Engineer: How does a nanobody grip a surface where greasy side chains lie among acids and bases? The target is a bacterial SRPBCC family protein.

Target sequence: MLAVTSKVKVPGLTGQDVSDFMMSCTDEQYRQWWPGTHLRLHVLNGATGGEGDVMVMDEFVGRRRLRLRGVVEAFEPGRRIVWRFHKIVPLPARLSLVFSPTQDGVCVQHTVTAGWPGIGRVLDPLLRLYFTAEFTADLDDHVRIELPLLRNYLRDRPKPETHD

Starting nanobody: QVQLQESGGGLVQAGGSLRLSCAASAAISGILFVGWYRQAPGKERAAAAAATSRGLTEAADSVKGRFTISRDNAKNTVYLQMNSLKPEDTAVYYCAAILDLDDPDIYWGQGTQVTVSS

This is the structural model for those sequences.
Amino acid sequence: MLAVTSKVKVPGLTGQDVSDFMMSCTDEQYRQWWPGTHLRLHVLNGATGGEGDVMVMDEFVGRRRLRLRGVVEAFEPGRRIVWRFHKIVPLPARLSLVFSPTQDGVCVQHTVTAGWPGIGRVLDPLLRLYFTAEFTADLDDHVRIELPLLRNYLRDRPKPETHD
Amino acid sequence: QVQLQESGGGLVQAGGSLRLSCAASAAISGILFVGWYRQAPGKERAAAAAATSRGLTEAADSVKGRFTISRDNAKNTVYLQMNSLKPEDTAVYYCAAILDLDDPDIYWGQGTQVTVSS
């Protein structure tokens, strides 16, 4: 099993901001988040609890277009999201976002895992042909850019009026 | 903190070309993200083209193949080459930058008007 992890600290953003937006946005809002790079992000089956939702994720990471369909395997609002992507056989892949509060924002741990544990690890050398040093750097760069972009996008949107 | 100054806007006929310039007050070679945004009358500001610190570039679908972002690190200047201009490209064009993760605010230039006449 291979894992690629990025840790990004972003002031002025919370884990709740990220998880709420990703679980509720439209494809248009996803594209407004990062035009040209983000293409589609939406829930297919209309489930309301997060866990068990089937989601479409379609974006560029570096030069690669990733068109993924994933099941939300775990959802803890503001704390953790895990997607499991089934379409790649024999290679299960997961995306994990873990949010930890910081003094002035959030630390986001973004982890992509691929492959099987145990004897299925014999396939790991083939996975390294896909997870090249260039792709790994592009993935880290993608996360480091998209989170500040989300922060600024959310600050620019009209916010619901609050009553004191 | 960075100051951005746009130039090169103006009036052009449909099918024409313009090159916008964005001069930065600090080195751009290490800037996390730079982009050109535009706001048409009555519309929200939307990205037109962007580049990352690793040199990856993207353009919005509506301008793909017509607009090209580039930069000259020696001059601390970002360019937007706009070709095959259409009346719907009429907007105020803004240069924008995000410096790094320690300062994740987006910095805006003052904007430059582009008007495409039919």

Analyst: It has to cover hydrophobic surface without stranding charges. All structures and binding outcomes here are computational estimates, not measurements. Numbering is sequential along each chain, not by antibody convention. Mutations are always in the binder, and each mutant is compared with the working design, the best so far.

Engineer: In CDR1, Leu32 and Phe33 both rest on target Ile145, and Phe33 also meets target Leu149. Does Leu32Phe+Phe33Leu favour binding or disfavour it?

Analyst: It strongly disfavours predicted binding, and no reliable pose emerges. The patch may be sensitive to where the ring sits, though neither mutation is isolated.

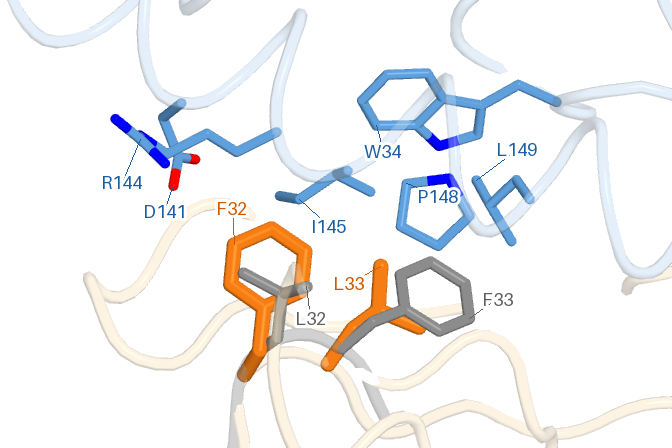
Leu32Phe+Phe33Leu overlaid on the earlier pose near target Ile145 and Leu149, with old side chains gray, new ones orange and target residues blue. Each close-up shows one of several predicted models, with close polar atoms joined by dashes; the text counts only contacts that most of the models share.

Engineer: Ser53 in CDR2 grazes target Asp141. Does Ser53Ile make a better binder?

Analyst: No, a far worse one is predicted, with uncertain placement. A branched hydrocarbon probably suits the neighbouring carboxylate poorly.

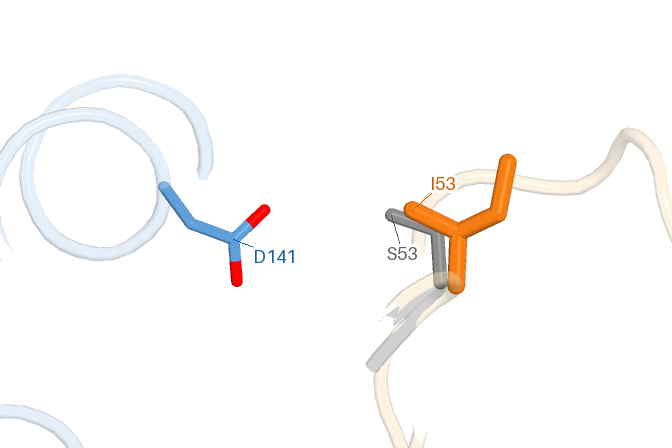
Ser53Ile on the earlier pose, beside target Asp141.

Engineer: Arg54 in CDR2 lies against target Ala137 and Asp141 and forms a salt bridge with target Asp138. Is Arg54Gly harmful or helpful?

Analyst: Very harmful, the model suggests, leaving no dependable pose. Losing both charge and packing is the likely cause.

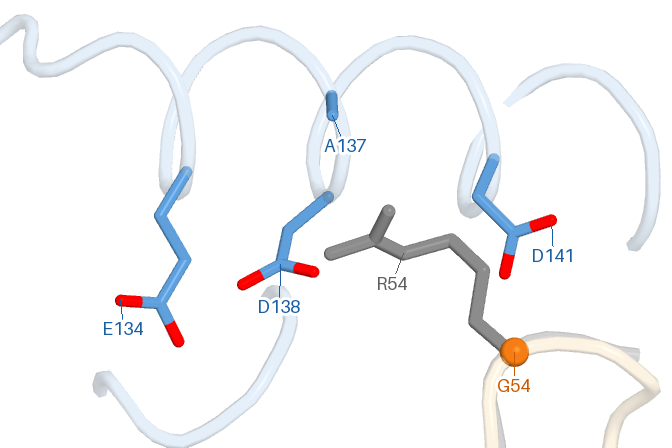
Arg54Gly on the earlier pose, near target Ala137, Asp138 and Asp141.

Engineer: Ala59 in CDR2 brushes target Gly36, while Leu101 in CDR3 contacts target Val8, Arg144 and Pro148. What is the expected effect of Ala59Ser+Leu101Trp?

Analyst: It is expected to diminish binding greatly. The pose is unresolved; tryptophan may crowd the target helix, but serine could contribute.

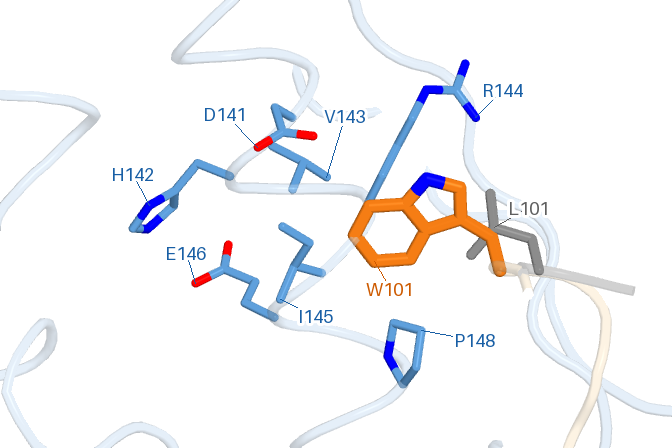
Leu101Trp on the earlier pose, near target Arg144 and Pro148.

Engineer: Arg54 pairs with target Asp138. Pro104 in CDR3 touches target Pro11, Pro148 and Arg151, with a backbone hydrogen bond to target Asn152. Does Arg54Lys+Pro104Ile improve binding, or is it a liability?

Analyst: It's a major predicted liability, without a credible pose. Lysine keeps the charge, so arginine's geometry or proline's rigidity may matter.

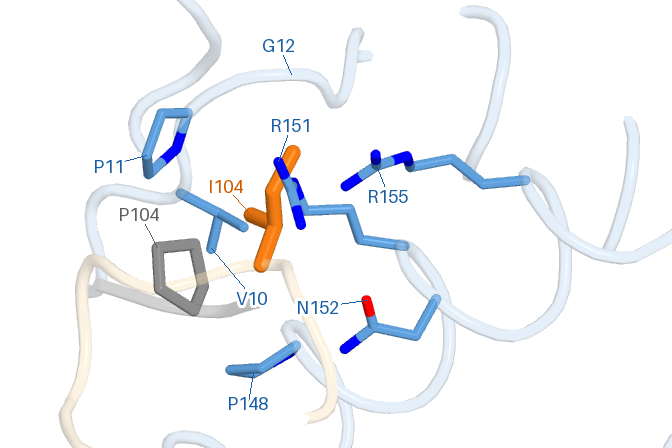
Pro104Ile on the earlier pose, near target Pro11, Pro148 and Asn152.

Engineer: Asp105 in CDR3 bridges to target Arg151 and Arg155, as Arg54 does to target Asp138. Does Arg54Asn+Asp105Tyr favour binding?

Analyst: It heavily disfavours computed binding. No convincing complex forms, plausibly because both sets of salt bridges go.

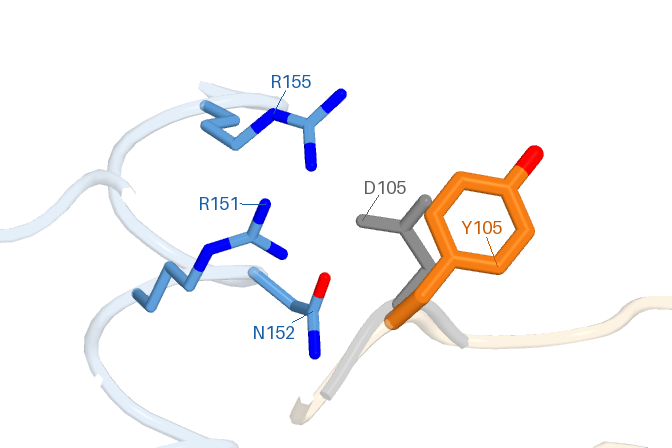
Asp105Tyr on the earlier pose, near target Arg151 and Arg155.

Engineer: Thr52 in CDR2 sits against target Ile145, and Asp105 holds those two target arginines. Does Thr52Trp+Asp105His make a better binder?

Analyst: No, a much worse one in the model, which cannot place it reliably. Added bulk, lost charge or both could be responsible.

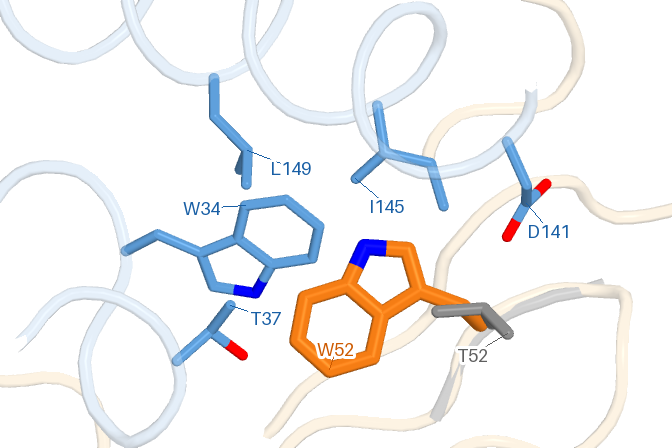
Thr52Trp on the earlier pose, near target Trp34 and Ile145.

Engineer: Glu58 in CDR2 skims target Gly36, Thr37 and Phe60, and Arg54 has its salt bridge. Is Arg54Gly+Glu58Ser harmful or helpful?

Analyst: Very harmful by prediction, with no settled pose. Arg54Gly alone does likewise, so this says little about serine.

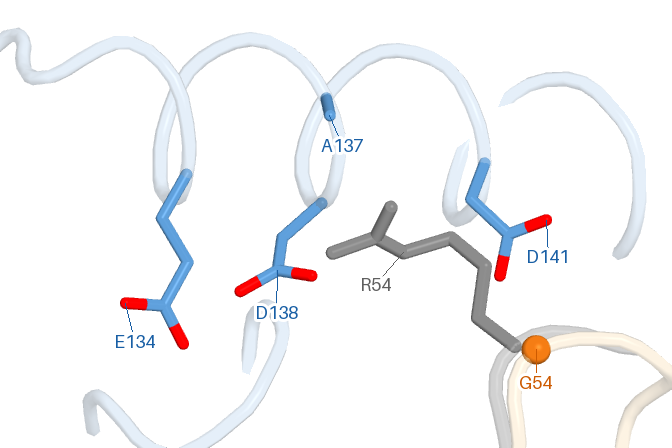
Arg54Gly on the earlier pose, near target Glu134 and Asp138.

Engineer: What should Arg54Asp do, reversing the charge that faces target Asp138?

Analyst: It is expected to diminish binding sharply. Placement is uncertain, but repulsion from the target's acids seems likely.

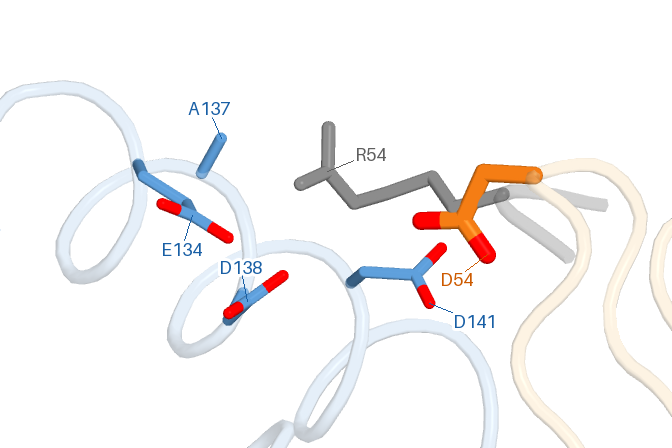
Arg54Asp on the earlier pose, near target Glu134, Asp138 and Asp141.

Engineer: Leu32 touches target Ile145, and Ile98 in CDR3 covers target Pro148 and Leu149. Is Leu32Tyr+Ile98Phe an improvement or a liability?

Analyst: A severe predicted liability, lacking a trustworthy pose. Perhaps this patch has no room for two more rings.

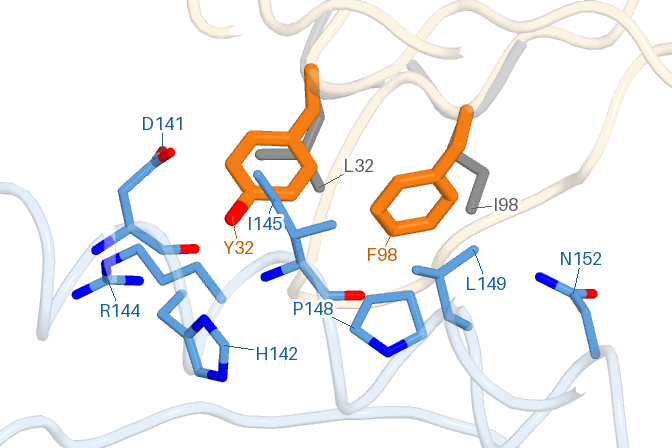
Leu32Tyr+Ile98Phe on the earlier pose, near target Ile145, Pro148 and Leu149.

Engineer: Leu101 still rests on target Val8, Arg144 and Pro148. Does Leu101Arg favour binding or disfavour it?

Analyst: It strongly favours predicted binding and enters the working design. The pose shifts, and Arg101 forms salt bridges with target Asp140 and Asp141, plus packing and a backbone hydrogen bond with target Arg144. These probably outweigh having two positive charges close together.

Elsewhere, binder Glu44 pairs with target Arg157 and binder Arg45 meets target Pro158, while binder Pro104 loses its hydrogen bond.

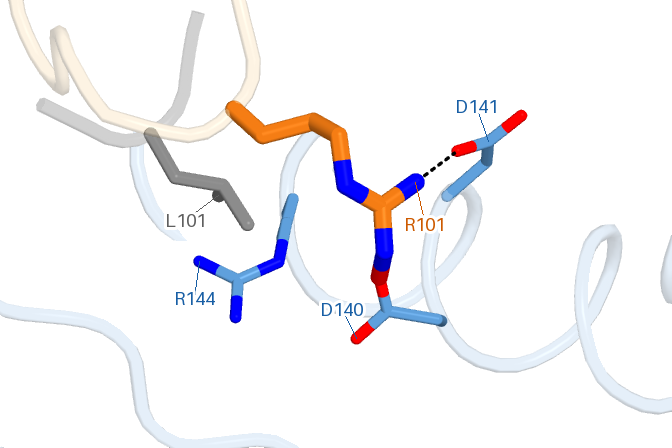
Leu101Arg with the old binder laid onto the new pose, near target Asp140, Asp141 and Arg144.

Engineer: In this pose Arg54 still bridges to target Asp138. Does Arg54Asp now make a better binder?

Analyst: No, a far worse one is predicted, again without a reliable pose. Acid facing acid remains the likely problem.

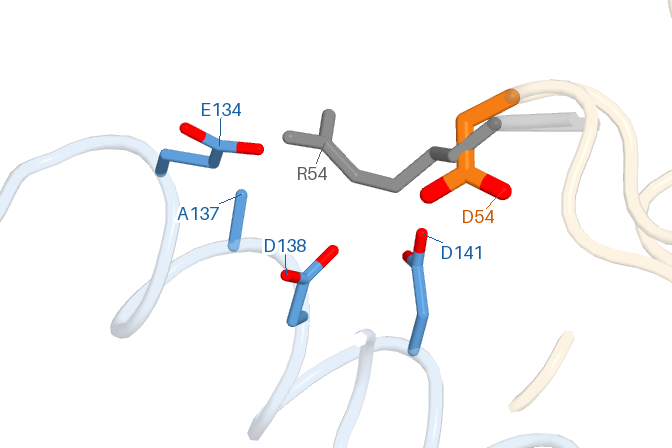
Arg54Asp on the working design's pose, near target Asp138 and Asp141.

Engineer: Phe33 spans target Ile145 and Leu149. Is Phe33Leu alone harmful or helpful?

Analyst: Very harmful, according to the prediction. Leucine keeps target Ile145 but loses Leu149, suggesting that the ring's reach matters.

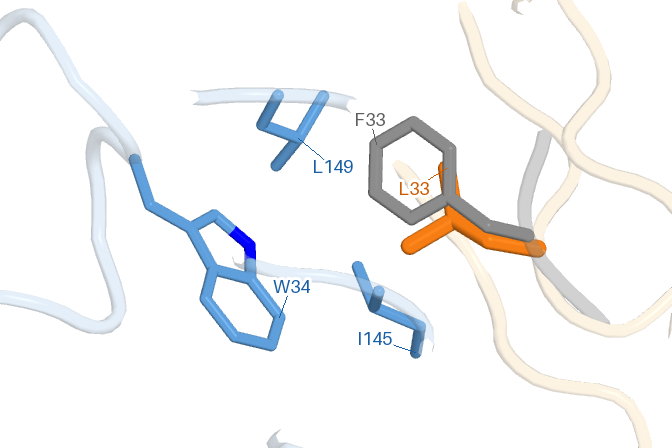
Phe33Leu near target Trp34, Ile145 and Leu149.

Engineer: What is expected from Arg54Gly now, removing the partner of target Asp138?

Analyst: It is expected to diminish binding, though less drastically than before. Gly54 only grazes target Arg63, and the contacts with target Arg157 and Pro158 disappear. Binder Arg101 may cushion the loss of the salt bridge.

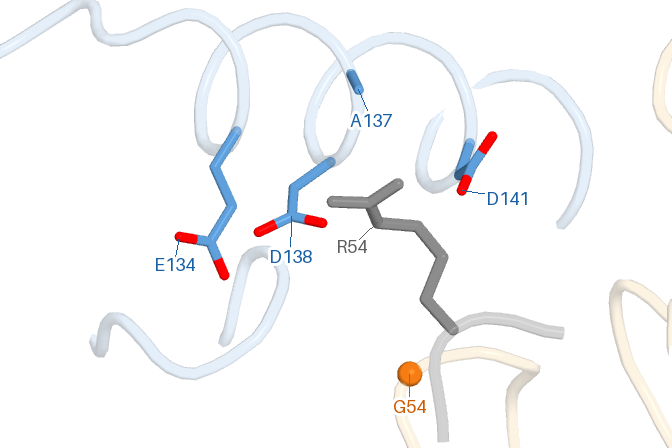
Arg54Gly near target Glu134, Asp138 and Asp141.

Engineer: Glu58 now lies against target Gly36, and Ile98 against target Ile145 and Pro148. Does Glu58Trp+Ile98Val improve binding, or is it a liability?

Analyst: It improves predicted binding, and both mutations are kept. Trp58 covers target Pro35 and Gly36, while Val98 retains only target Pro148. Binder Asp100 gains a salt bridge with target Arg144, although some packing elsewhere is lost. A broad ring plausibly suits that proline-glycine loop, but either mutation could drive the gain.

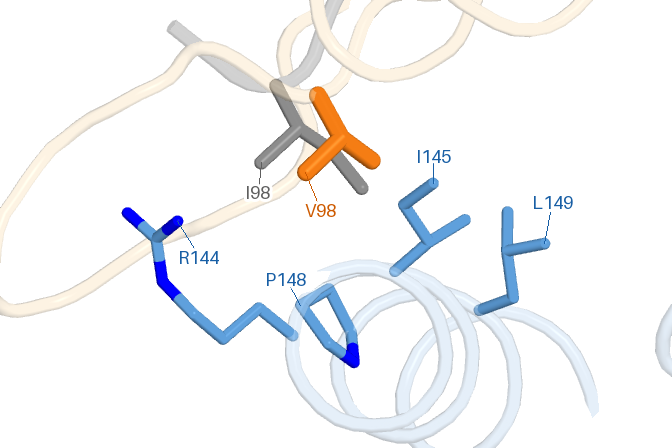
Ile98Val near target Ile145, Pro148 and Leu149.

Engineer: Leu56 in CDR2 contacts target Thr37, and Ile106 in CDR3 contacts target Asn152. Does Leu56Pro+Ile106Leu favour binding or disfavour it?

Analyst: It favours modelled binding, so both join the working design. Pro56 meets target Phe60, and Leu106 reaches target Leu149 as well as Asn152. Binder Thr52 picks up target Trp34. Binder Arg54 gains target Glu134, but loses a bridge to Asp141 and nears the target's positive Arg63. Better hydrophobic fit may explain the gain, with neither mutation isolated.

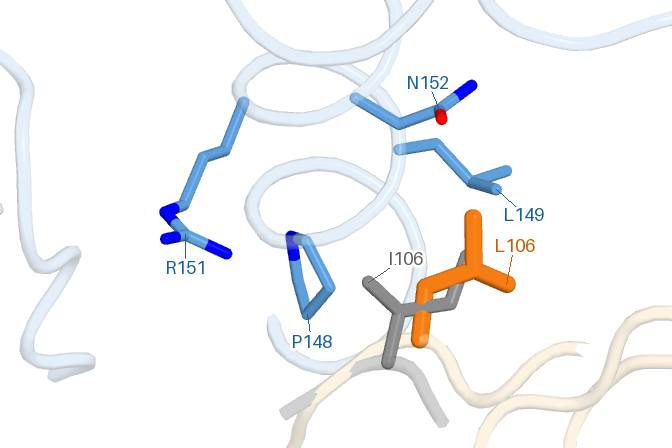
Ile106Leu near target Leu149 and Asn152.

Engineer: Ala50 in CDR2 only just reaches target Pro35. Does Ala50Trp make a better binder?

Analyst: No, it is predicted to be about the same, so alanine stays. Trp50 contacts target Trp34 and Gly36 and hydrogen-bonds to the backbone of target Pro35. However, binder Ala47 loses target Pro35 and binder Thr52 loses target Trp34, so gains and losses may cancel.

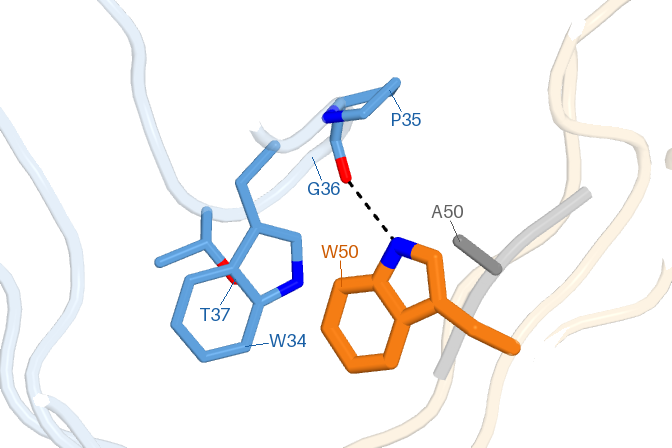
Ala50Trp near target Trp34, Pro35 and Gly36.

Engineer: Phe33 now nestles against target Trp34, Ile145 and Leu149, and Arg101 keeps its backbone hydrogen bond with target Arg144. Is Phe33Ile+Arg101Gln harmful or helpful?

Analyst: Very harmful in the prediction, with no dependable pose. Losing the ring may suffice, as with Phe33Leu, but the lost charge could contribute.

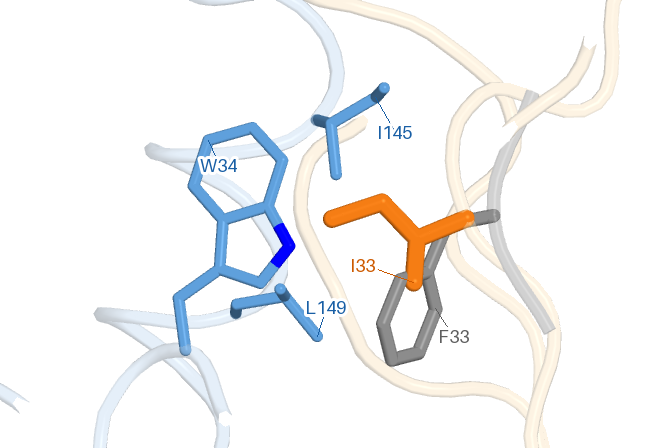
Phe33Ile on the earlier pose, near target Trp34, Ile145 and Leu149.

Engineer: Which design is best overall?

Analyst: The one carrying Leu56Pro+Glu58Trp+Ile98Val+Leu101Arg+Ile106Leu. It is predicted to bind far better than the start, with a confidently modelled interface.

Final sequence: QVQLQESGGGLVQAGGSLRLSCAASAAISGILFVGWYRQAPGKERAAAAAATSRGPTWAADSVKGRFTISRDNAKNTVYLQMNSLKPEDTAVYYCAAVLDRDDPDLYWGQGTQVTVSS

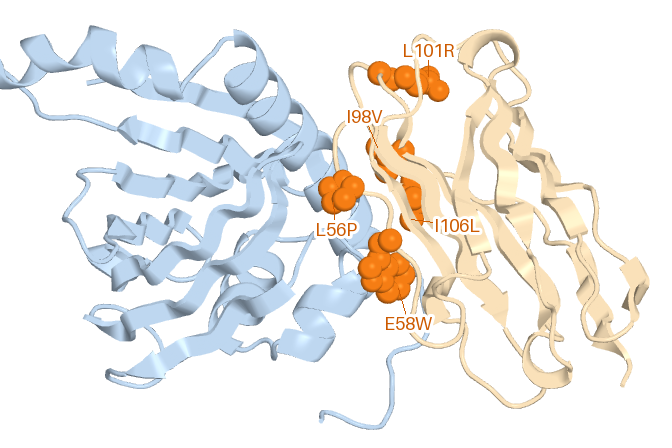
The whole final complex, target pale blue and binder pale orange, with side chains that differ from the start as orange spheres.

Engineer: What does this target want from a binder?

Analyst: The predictions favour a hydrophobic centre flanked by matched charges. Binder Phe33 supplies a ring against target Trp34, Ile145 and Leu149, supported by binder Leu32 and Leu106. Binder Arg54 pairs with target Glu134 and Asp138, while binder Asp100 and Asp105 pair with target Arg144 and Arg151, respectively.

Arginine at binder position 101 gives the only isolated gain, although its initial salt bridges are absent from the final model. Trp58 with Val98, and Pro56 with Leu106, are favoured as pairs.

The predictions argue against replacing the ring at 33 with an aliphatic side chain, removing or reversing the charge at 54, and putting isoleucine at 53. Aromatic bulk at 32, 52, 98 or 101, and replacing Pro104 or Asp105, also look risky, though that evidence comes only from double mutants.